# Varying a minibinder against PqqD

The target is coenzyme PQQ synthesis protein D (PqqD) from Amycolatopsis.

Target sequence: MRLIRRGRTAPMSVVPGRGVRVTRVDDGYTLIDARGRVLHLNITAAVMLDALVVGGLDGAVSATRERFGVGEDTARADAARLLRDLLDRKVVRWA

Starting binder: NNEEYGERIAVVGNPEELIEFLKEAKEEEERKPGPVSFNAVAAISIARVYLEELPGLFTEEQRKLIKEILEKLEKLVEAKRAAQ

In silico complex, binder last:
Amino acid sequence: MRLIRRGRTAPMSVVPGRGVRVTRVDDGYTLIDARGRVLHLNITAAVMLDALVVGGLDGAVSATRERFGVGEDTARADAARLLRDLLDRKVVRWA
Amino acid sequence: NNEEYGERIAVVGNPEELIEFLKEAKEEEERKPGPVSFNAVAAISIARVYLEELPGLFTEEQRKLIKEILEKLEKLVEAKRAAQ
């Protein structure tokens, strides 16, 4: 993490939360979080999570548009909602 | 496409919640004639992970009940997928 130069033009990115284990399954991801809860993400959420990790919100928007054929406003709202949910559940954290 | 933006995340925190989720998912799948629901897929995936990765959390009675419901739900899902 760069402690001095946060928030310039570089996109904000996320990494998997501490102690989160991810298992690929046929229909998405199944995760064990640090609190011992087990989550299932469907294929749509799994694709978006991968894209959030690689390219932040902008990456997730692009992946959502490409895979699901939706407009940018719809993709951005959906990606932002998923990101907030994943952050709230500590599935991901800010890098 | 509404299915792409519908239910995306399911969460279970303990064996009692898992049993309840499996029962509810099975009842929903028995009631609905259409395609396999998100909840059925999620309940199966979560139950398998609990049994494989977290087996020490269950009493013997809970383990047997979870396996019984899981098997019934898996058969229902398999039958629905074969009918498509």

Every structure and binding effect we discuss is inferred by computation rather than observed.

## 1. R8M and A10N

This variant is thought to bind less well than the starting design, our first template. In the binder's opening loop, Met8 trades arginine's salt bridge to target Asp78 and contact with Leu82 for packing against Ala45 and Met48. On the binder's strand, Asn10 preserves the backbone hydrogen bond to target His40. Either swap could be responsible, and we keep neither.

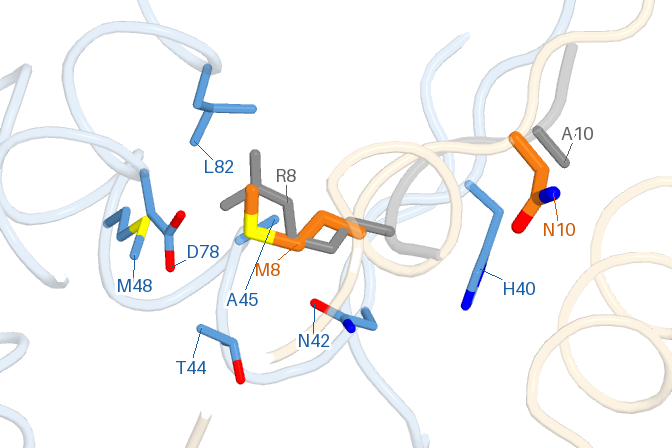
R8M and A10N near target His40, Asn42 and Asp78, with old side chains gray, new ones orange and target residues blue. These views use one predicted model apiece and draw its polar contacts as dashes; some don't hold up in repeat predictions, and the text doesn't count them.

## 2. Y5E and I46N

The predicted grip is far looser than before, so the template stays. Binder Tyr5 normally rests against target Asp78, which could repel a glutamate. Ile46, on the binder's second helix, covers target Val38, Leu39 and His40, a partly greasy patch ill-suited to polar asparagine. These remain guesses, because the variant has no reliable bound structure.

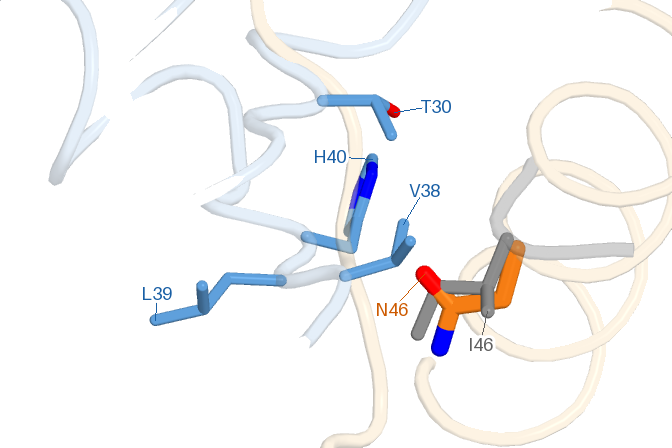
I46N, laid onto the template's pose, beside target Val38, Leu39 and His40.

## 3. A42M and R81Q

This pair is a large predicted loss for binding, and we drop it. Binder Ala42, on the second helix, sits against target His40, where methionine may be too bulky. Glutamine removes the charge that lets binder Arg81, on the third helix, pair with target Asp27. With the docking uncertain, we cannot tell which matters.

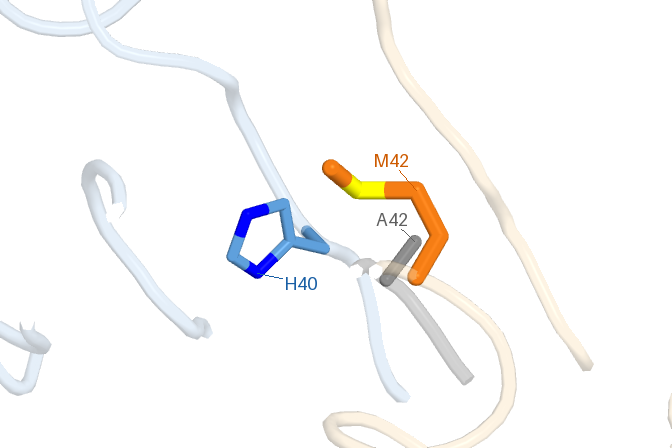
A42M beside target His40.

## 4. G13A

The binder bearing G13A is expected to perform like the template. Just past the binder's strand, Gly13 only grazes target Gly36 and Arg37. Alanine's methyl group settles against Arg37 with no apparent benefit, so glycine stays.

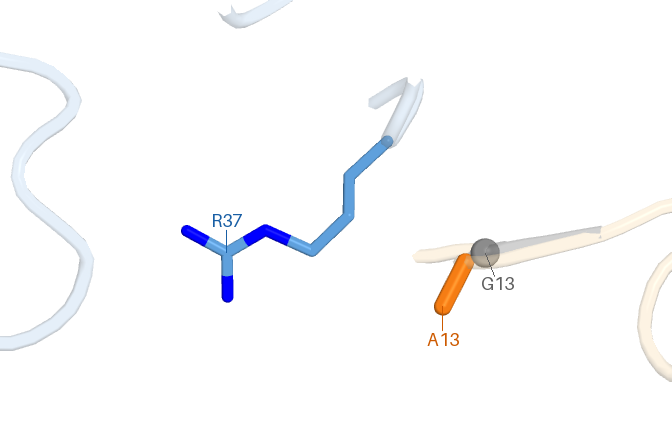
G13A beside target Arg37.

## 5. R8L

With R8L, modelled binding comes out about equal to the template's, and we leave the swap behind. Binder Leu8 touches target Thr44 and Ala45 and holds the backbone bond to Asn42. Arginine's salt bridge to target Asp78 disappears, as does its uncomfortable proximity to target Arg81. That bridge seems dispensable, so its loss alone probably doesn't explain our first variant.

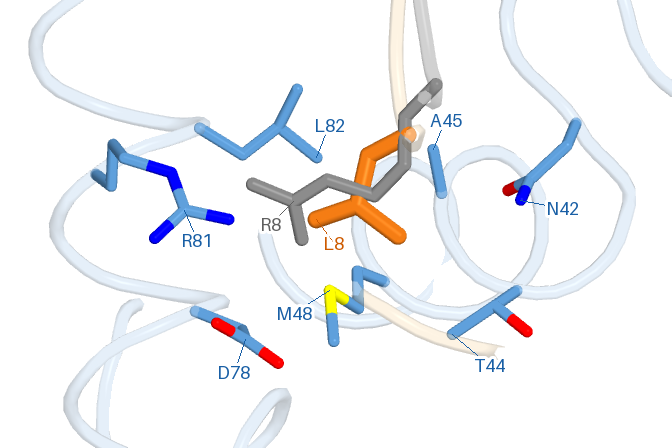
R8L near target Asn42, Thr44, Ala45 and Asp78.

## 6. R8P

The R8P variant is thought to be less able to bind, and the template stands. Binder Pro8 still touches target Asn42, but the backbone bonds to it from binder positions 7 and 8 vanish. Proline has no amide hydrogen to donate and restricts the chain's shape. Since leucine keeps those bonds and is tolerated, the backbone seems to be what counts here.

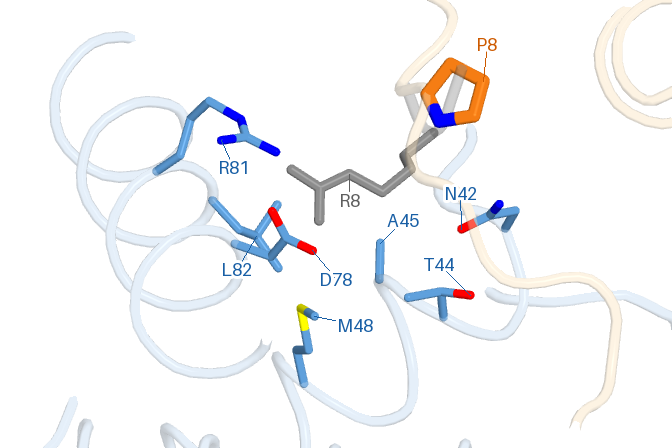
R8P near target Asn42 and Thr44.

## 7. F58L

This variant's predicted grip is tighter than before, and it becomes the template. Neither phenylalanine nor leucine at this binder loop position makes lasting contact with the target. Elsewhere, binder Leu54 now meets target Ile32, and binder Ser45 hydrogen-bonds to target His40. Perhaps the smaller side chain lets the second helix settle differently, but any effect appears indirect.

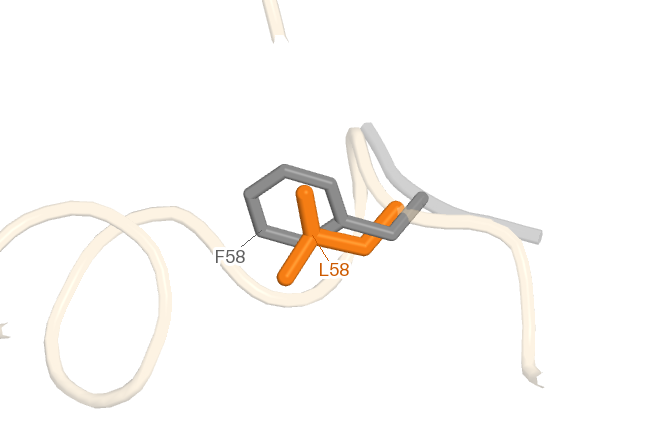
F58L, with no target residue close enough to draw.

## 8. E7R and A42S

Together these are a predicted gain for binding, and both enter the template. Binder Glu7 offered a backbone bond to target Asn42; Arg7 instead lies against target Ala45, Leu82 and Arg81, despite the like charge. Binder Ser42 stays small while adding a hydrogen bond to target His40.

The opening loop also rearranges: binder Glu4 and Tyr5 engage target Thr44, Tyr5 packs against Met48, and binder Arg8 releases target Asp78. We cannot divide the credit between the swaps.

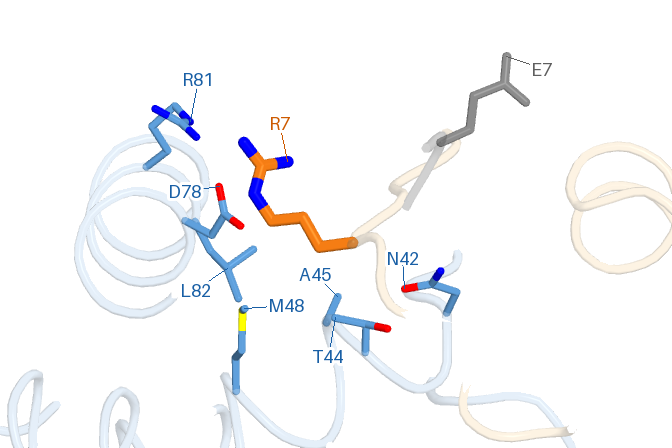
E7R, with the old binder laid onto the new pose, near target Ala45, Arg81 and Leu82.

## 9. N2Q and R8K

This binder is expected to perform like the template, which we retain. Binder position 2 has no persistent target contact with either side chain. Binder Lys8 reproduces arginine's packing and backbone bonds with target Asn42, as we would expect if the main chain does the work.

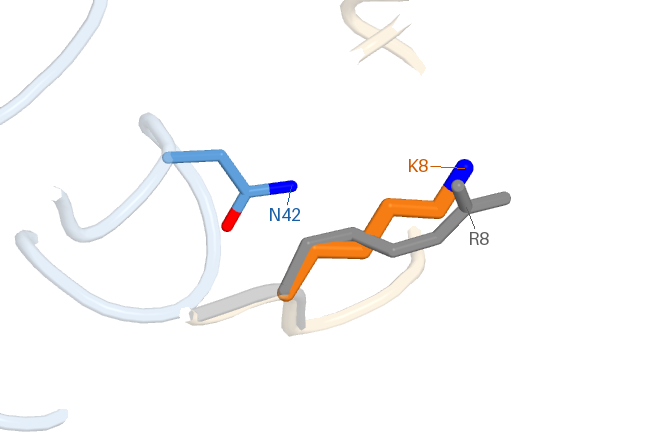
R8K beside target Asn42.

## 10. E3D and Y50I

Computed binding comes out weaker than the template's, so both swaps are dropped. In the opening loop, the shorter binder Asp3 loses glutamate's salt bridge to target Arg67. On the second helix, binder Ile50 touches target Val38 as tyrosine did, but neighboring Val49 loses its contact there. Either shorter reach or disturbed packing could account for this.

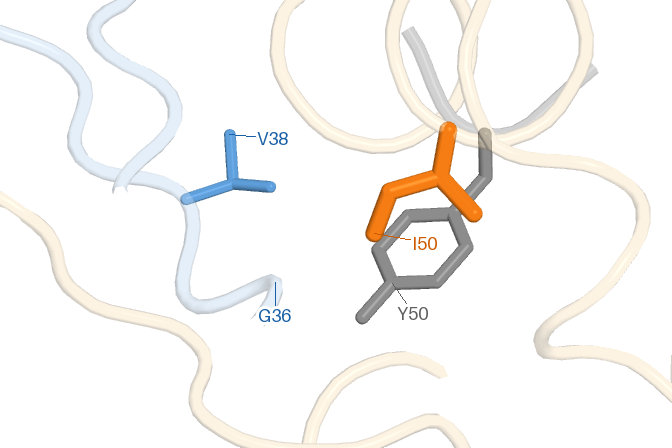
Y50I near target Gly36 and Val38.

## 11. Y5K and Y50L

This variant is thought to be far less able to bind, and is not kept. In the template, binder Tyr5 now nestles among target Thr44, Met48, Thr64, Phe68, Val70 and Thr74, and hydrogen-bonds to Asp78. Flexible, charged lysine seems a poor substitute for that ring. Yet Y50L also replaces a binder tyrosine, against target Val38, and no dependable complex emerges to clarify things.

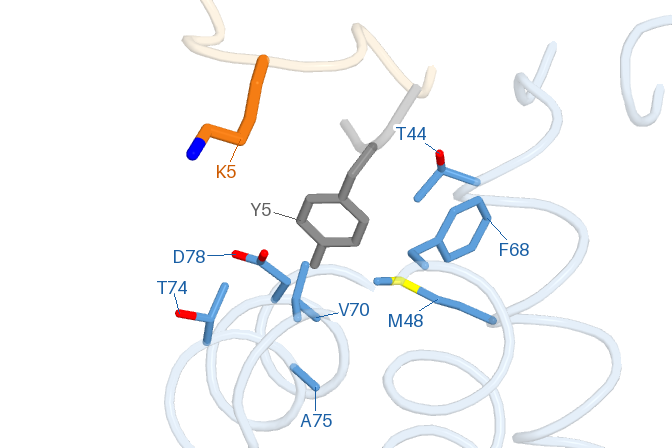
Y5K, laid onto the template's pose, among target Met48, Phe68, Val70 and Asp78.

## 12. G6E and S45G

The modelled grip is much looser, and we stay with the template. Binder Gly6 makes backbone bonds to target Asn42 and Thr44; Glu6 keeps only the first, and binder Glu4 also loses its bond to Thr44. Binder Gly45 gives up serine's contact with target His40 and only brushes Thr30. The loop may need glycine's flexibility, while the helix may suffer from it.

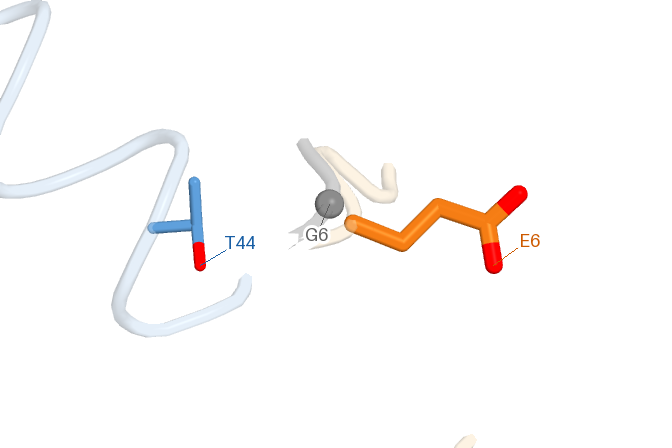
G6E beside target Thr44.

## 13. I9A and A10I

These strand swaps are a large predicted loss, and neither goes forward. Binder Ile9 packs against target Leu41 and Leu82, whereas alanine scarcely reaches the surface. Binder Ile10 retains the backbone bond to target His40. Lost hydrophobic packing is the natural suspect, although both variants that replace Ala10 fare poorly, so that swap may contribute.

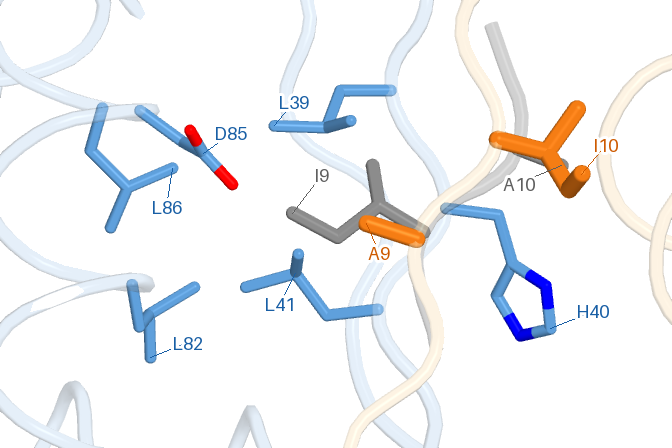
I9A and A10I near target His40, Leu41 and Leu82.

## 14. V49Y

The binder bearing V49Y is predicted to fall far short of the template, so valine stays. On the second helix, binder Val49 fits against target Thr30, Ile32 and Val38. Tyrosine keeps Thr30 and reaches His40, but loses the other two. The whole binder shifts, breaking bonds from its opening loop to target Asn42 and Thr44. The ring is probably too large for this spot.

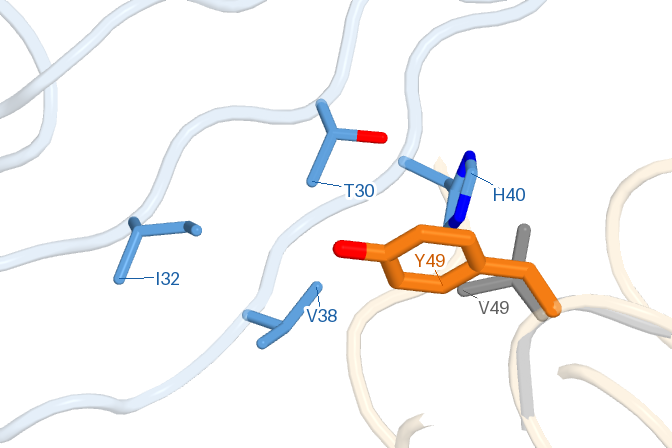
V49Y, with the old binder laid onto the new pose, near target Thr30, Ile32, Val38 and His40.

## 15. R7P and S45R

Predicted binding comes out stronger, and this variant becomes the template. Binder Pro7 lies against target Thr44, Ala45, Met48 and Asp78, ending arginine's close approach to target Arg81, and may stiffen the loop. Binder Arg45 keeps serine's contact with target His40, reaches Val25 and forms a salt bridge with Asp27, which binder Arg81 relinquishes. Either swap could be helping.

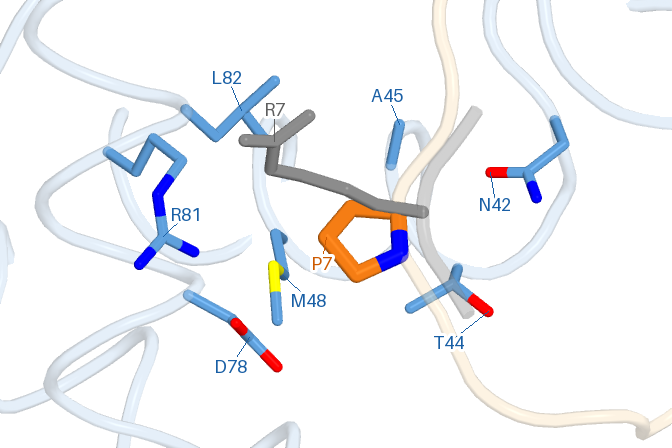
R7P near target Thr44, Ala45, Met48 and Asp78.

## 16. N1S and R45A

This variant is thought to bind about as well as the template, which stays unchanged. Binder position 1 has no stable target contact before or after. Binder Ala45 keeps target His40 but loses Val25 and Asp27, and binder Arg81 resumes its salt bridge to Asp27. That exchange may compensate for the missing arginine.

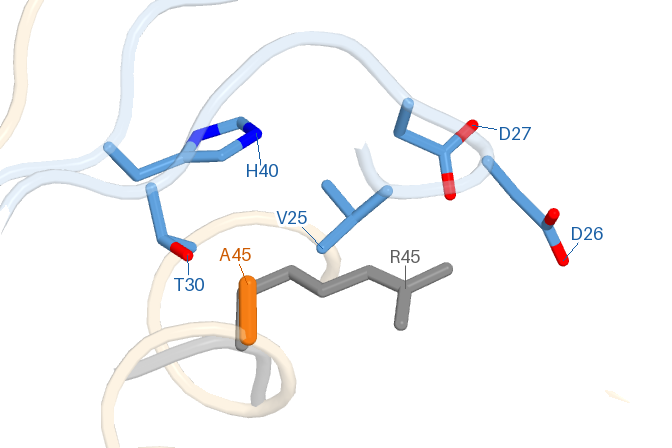
R45A near target Val25, Asp27 and His40.

## 17. R8K and R45A

The expected grip is essentially unchanged, and we keep the template. Binder Lys8 preserves the bonds to target Asn42, while binder Ala45 again touches only His40. Arg45 thus looks dispensable, suggesting that Pro7 supplies the gain in variant 15, although R7P is never tested alone.

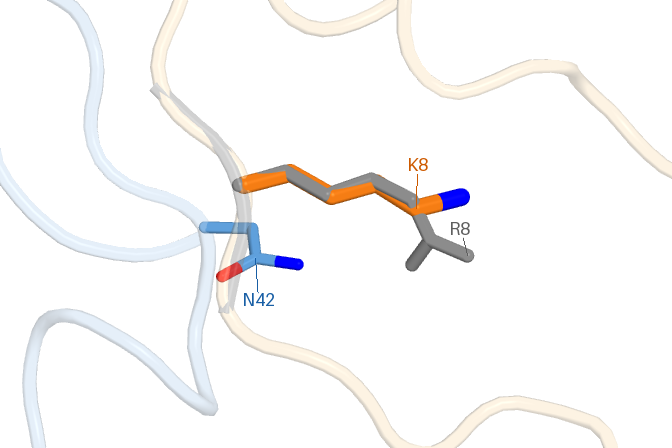
R8K beside target Asn42.

## The resulting design

The best design is variant 15, carrying E7P, A42S, S45R and F58L relative to the start. It is predicted to bind far better than the starting binder, with a confidently modelled interface.

Final binder: NNEEYGPRIAVVGNPEELIEFLKEAKEEEERKPGPVSFNAVSAIRIARVYLEELPGLLTEEQRKLIKEILEKLEKLVEAKRAAQ

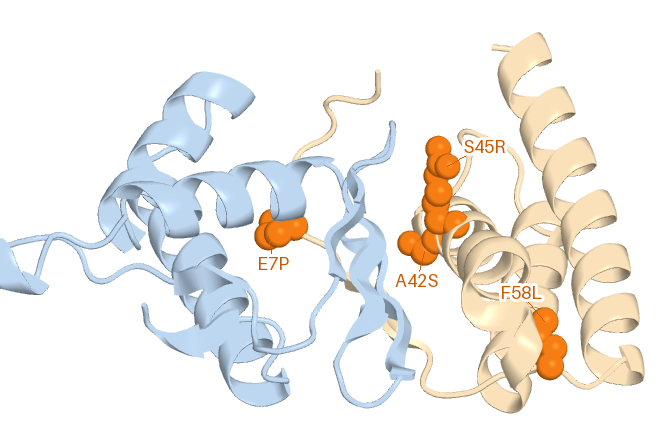
The final complex, with the target pale blue, the binder pale orange and side chains that differ from the start as orange spheres.

So what does PqqD want? The predictions favor a binder whose backbone pairs, at positions 8, 10 and 12, with target Asn42, His40 and Val38. Hydrophobic Ile9 and Val11 on the binder cover the adjoining target leucines. Just before them, the favored binder loop has aromatic Tyr5 beside target Met48 and Phe68, flexible Gly6 and compact Pro7. Position 8 accepts several side chains, but proline there is disfavored.

On the binder's second helix, the predictions favor small, hydrogen-bonding Ser42 against target His40, and nonpolar Ile46, Val49 and Leu54, along with Tyr50, over the patch around target Ile32 and Val38. Binder position 45 takes alanine or arginine, and Leu58 appears to help from outside the interface.

The clearest thing to avoid is a bulky ring at binder position 49. On the less certain evidence of paired swaps, the predictions also discourage a charge at 5 or 6, a shrunken side chain at 9, bulk at 42, glycine at 45 and a polar residue at 46. Overall, they favor backbone pairing and well-fitted hydrophobic packing over any single salt bridge.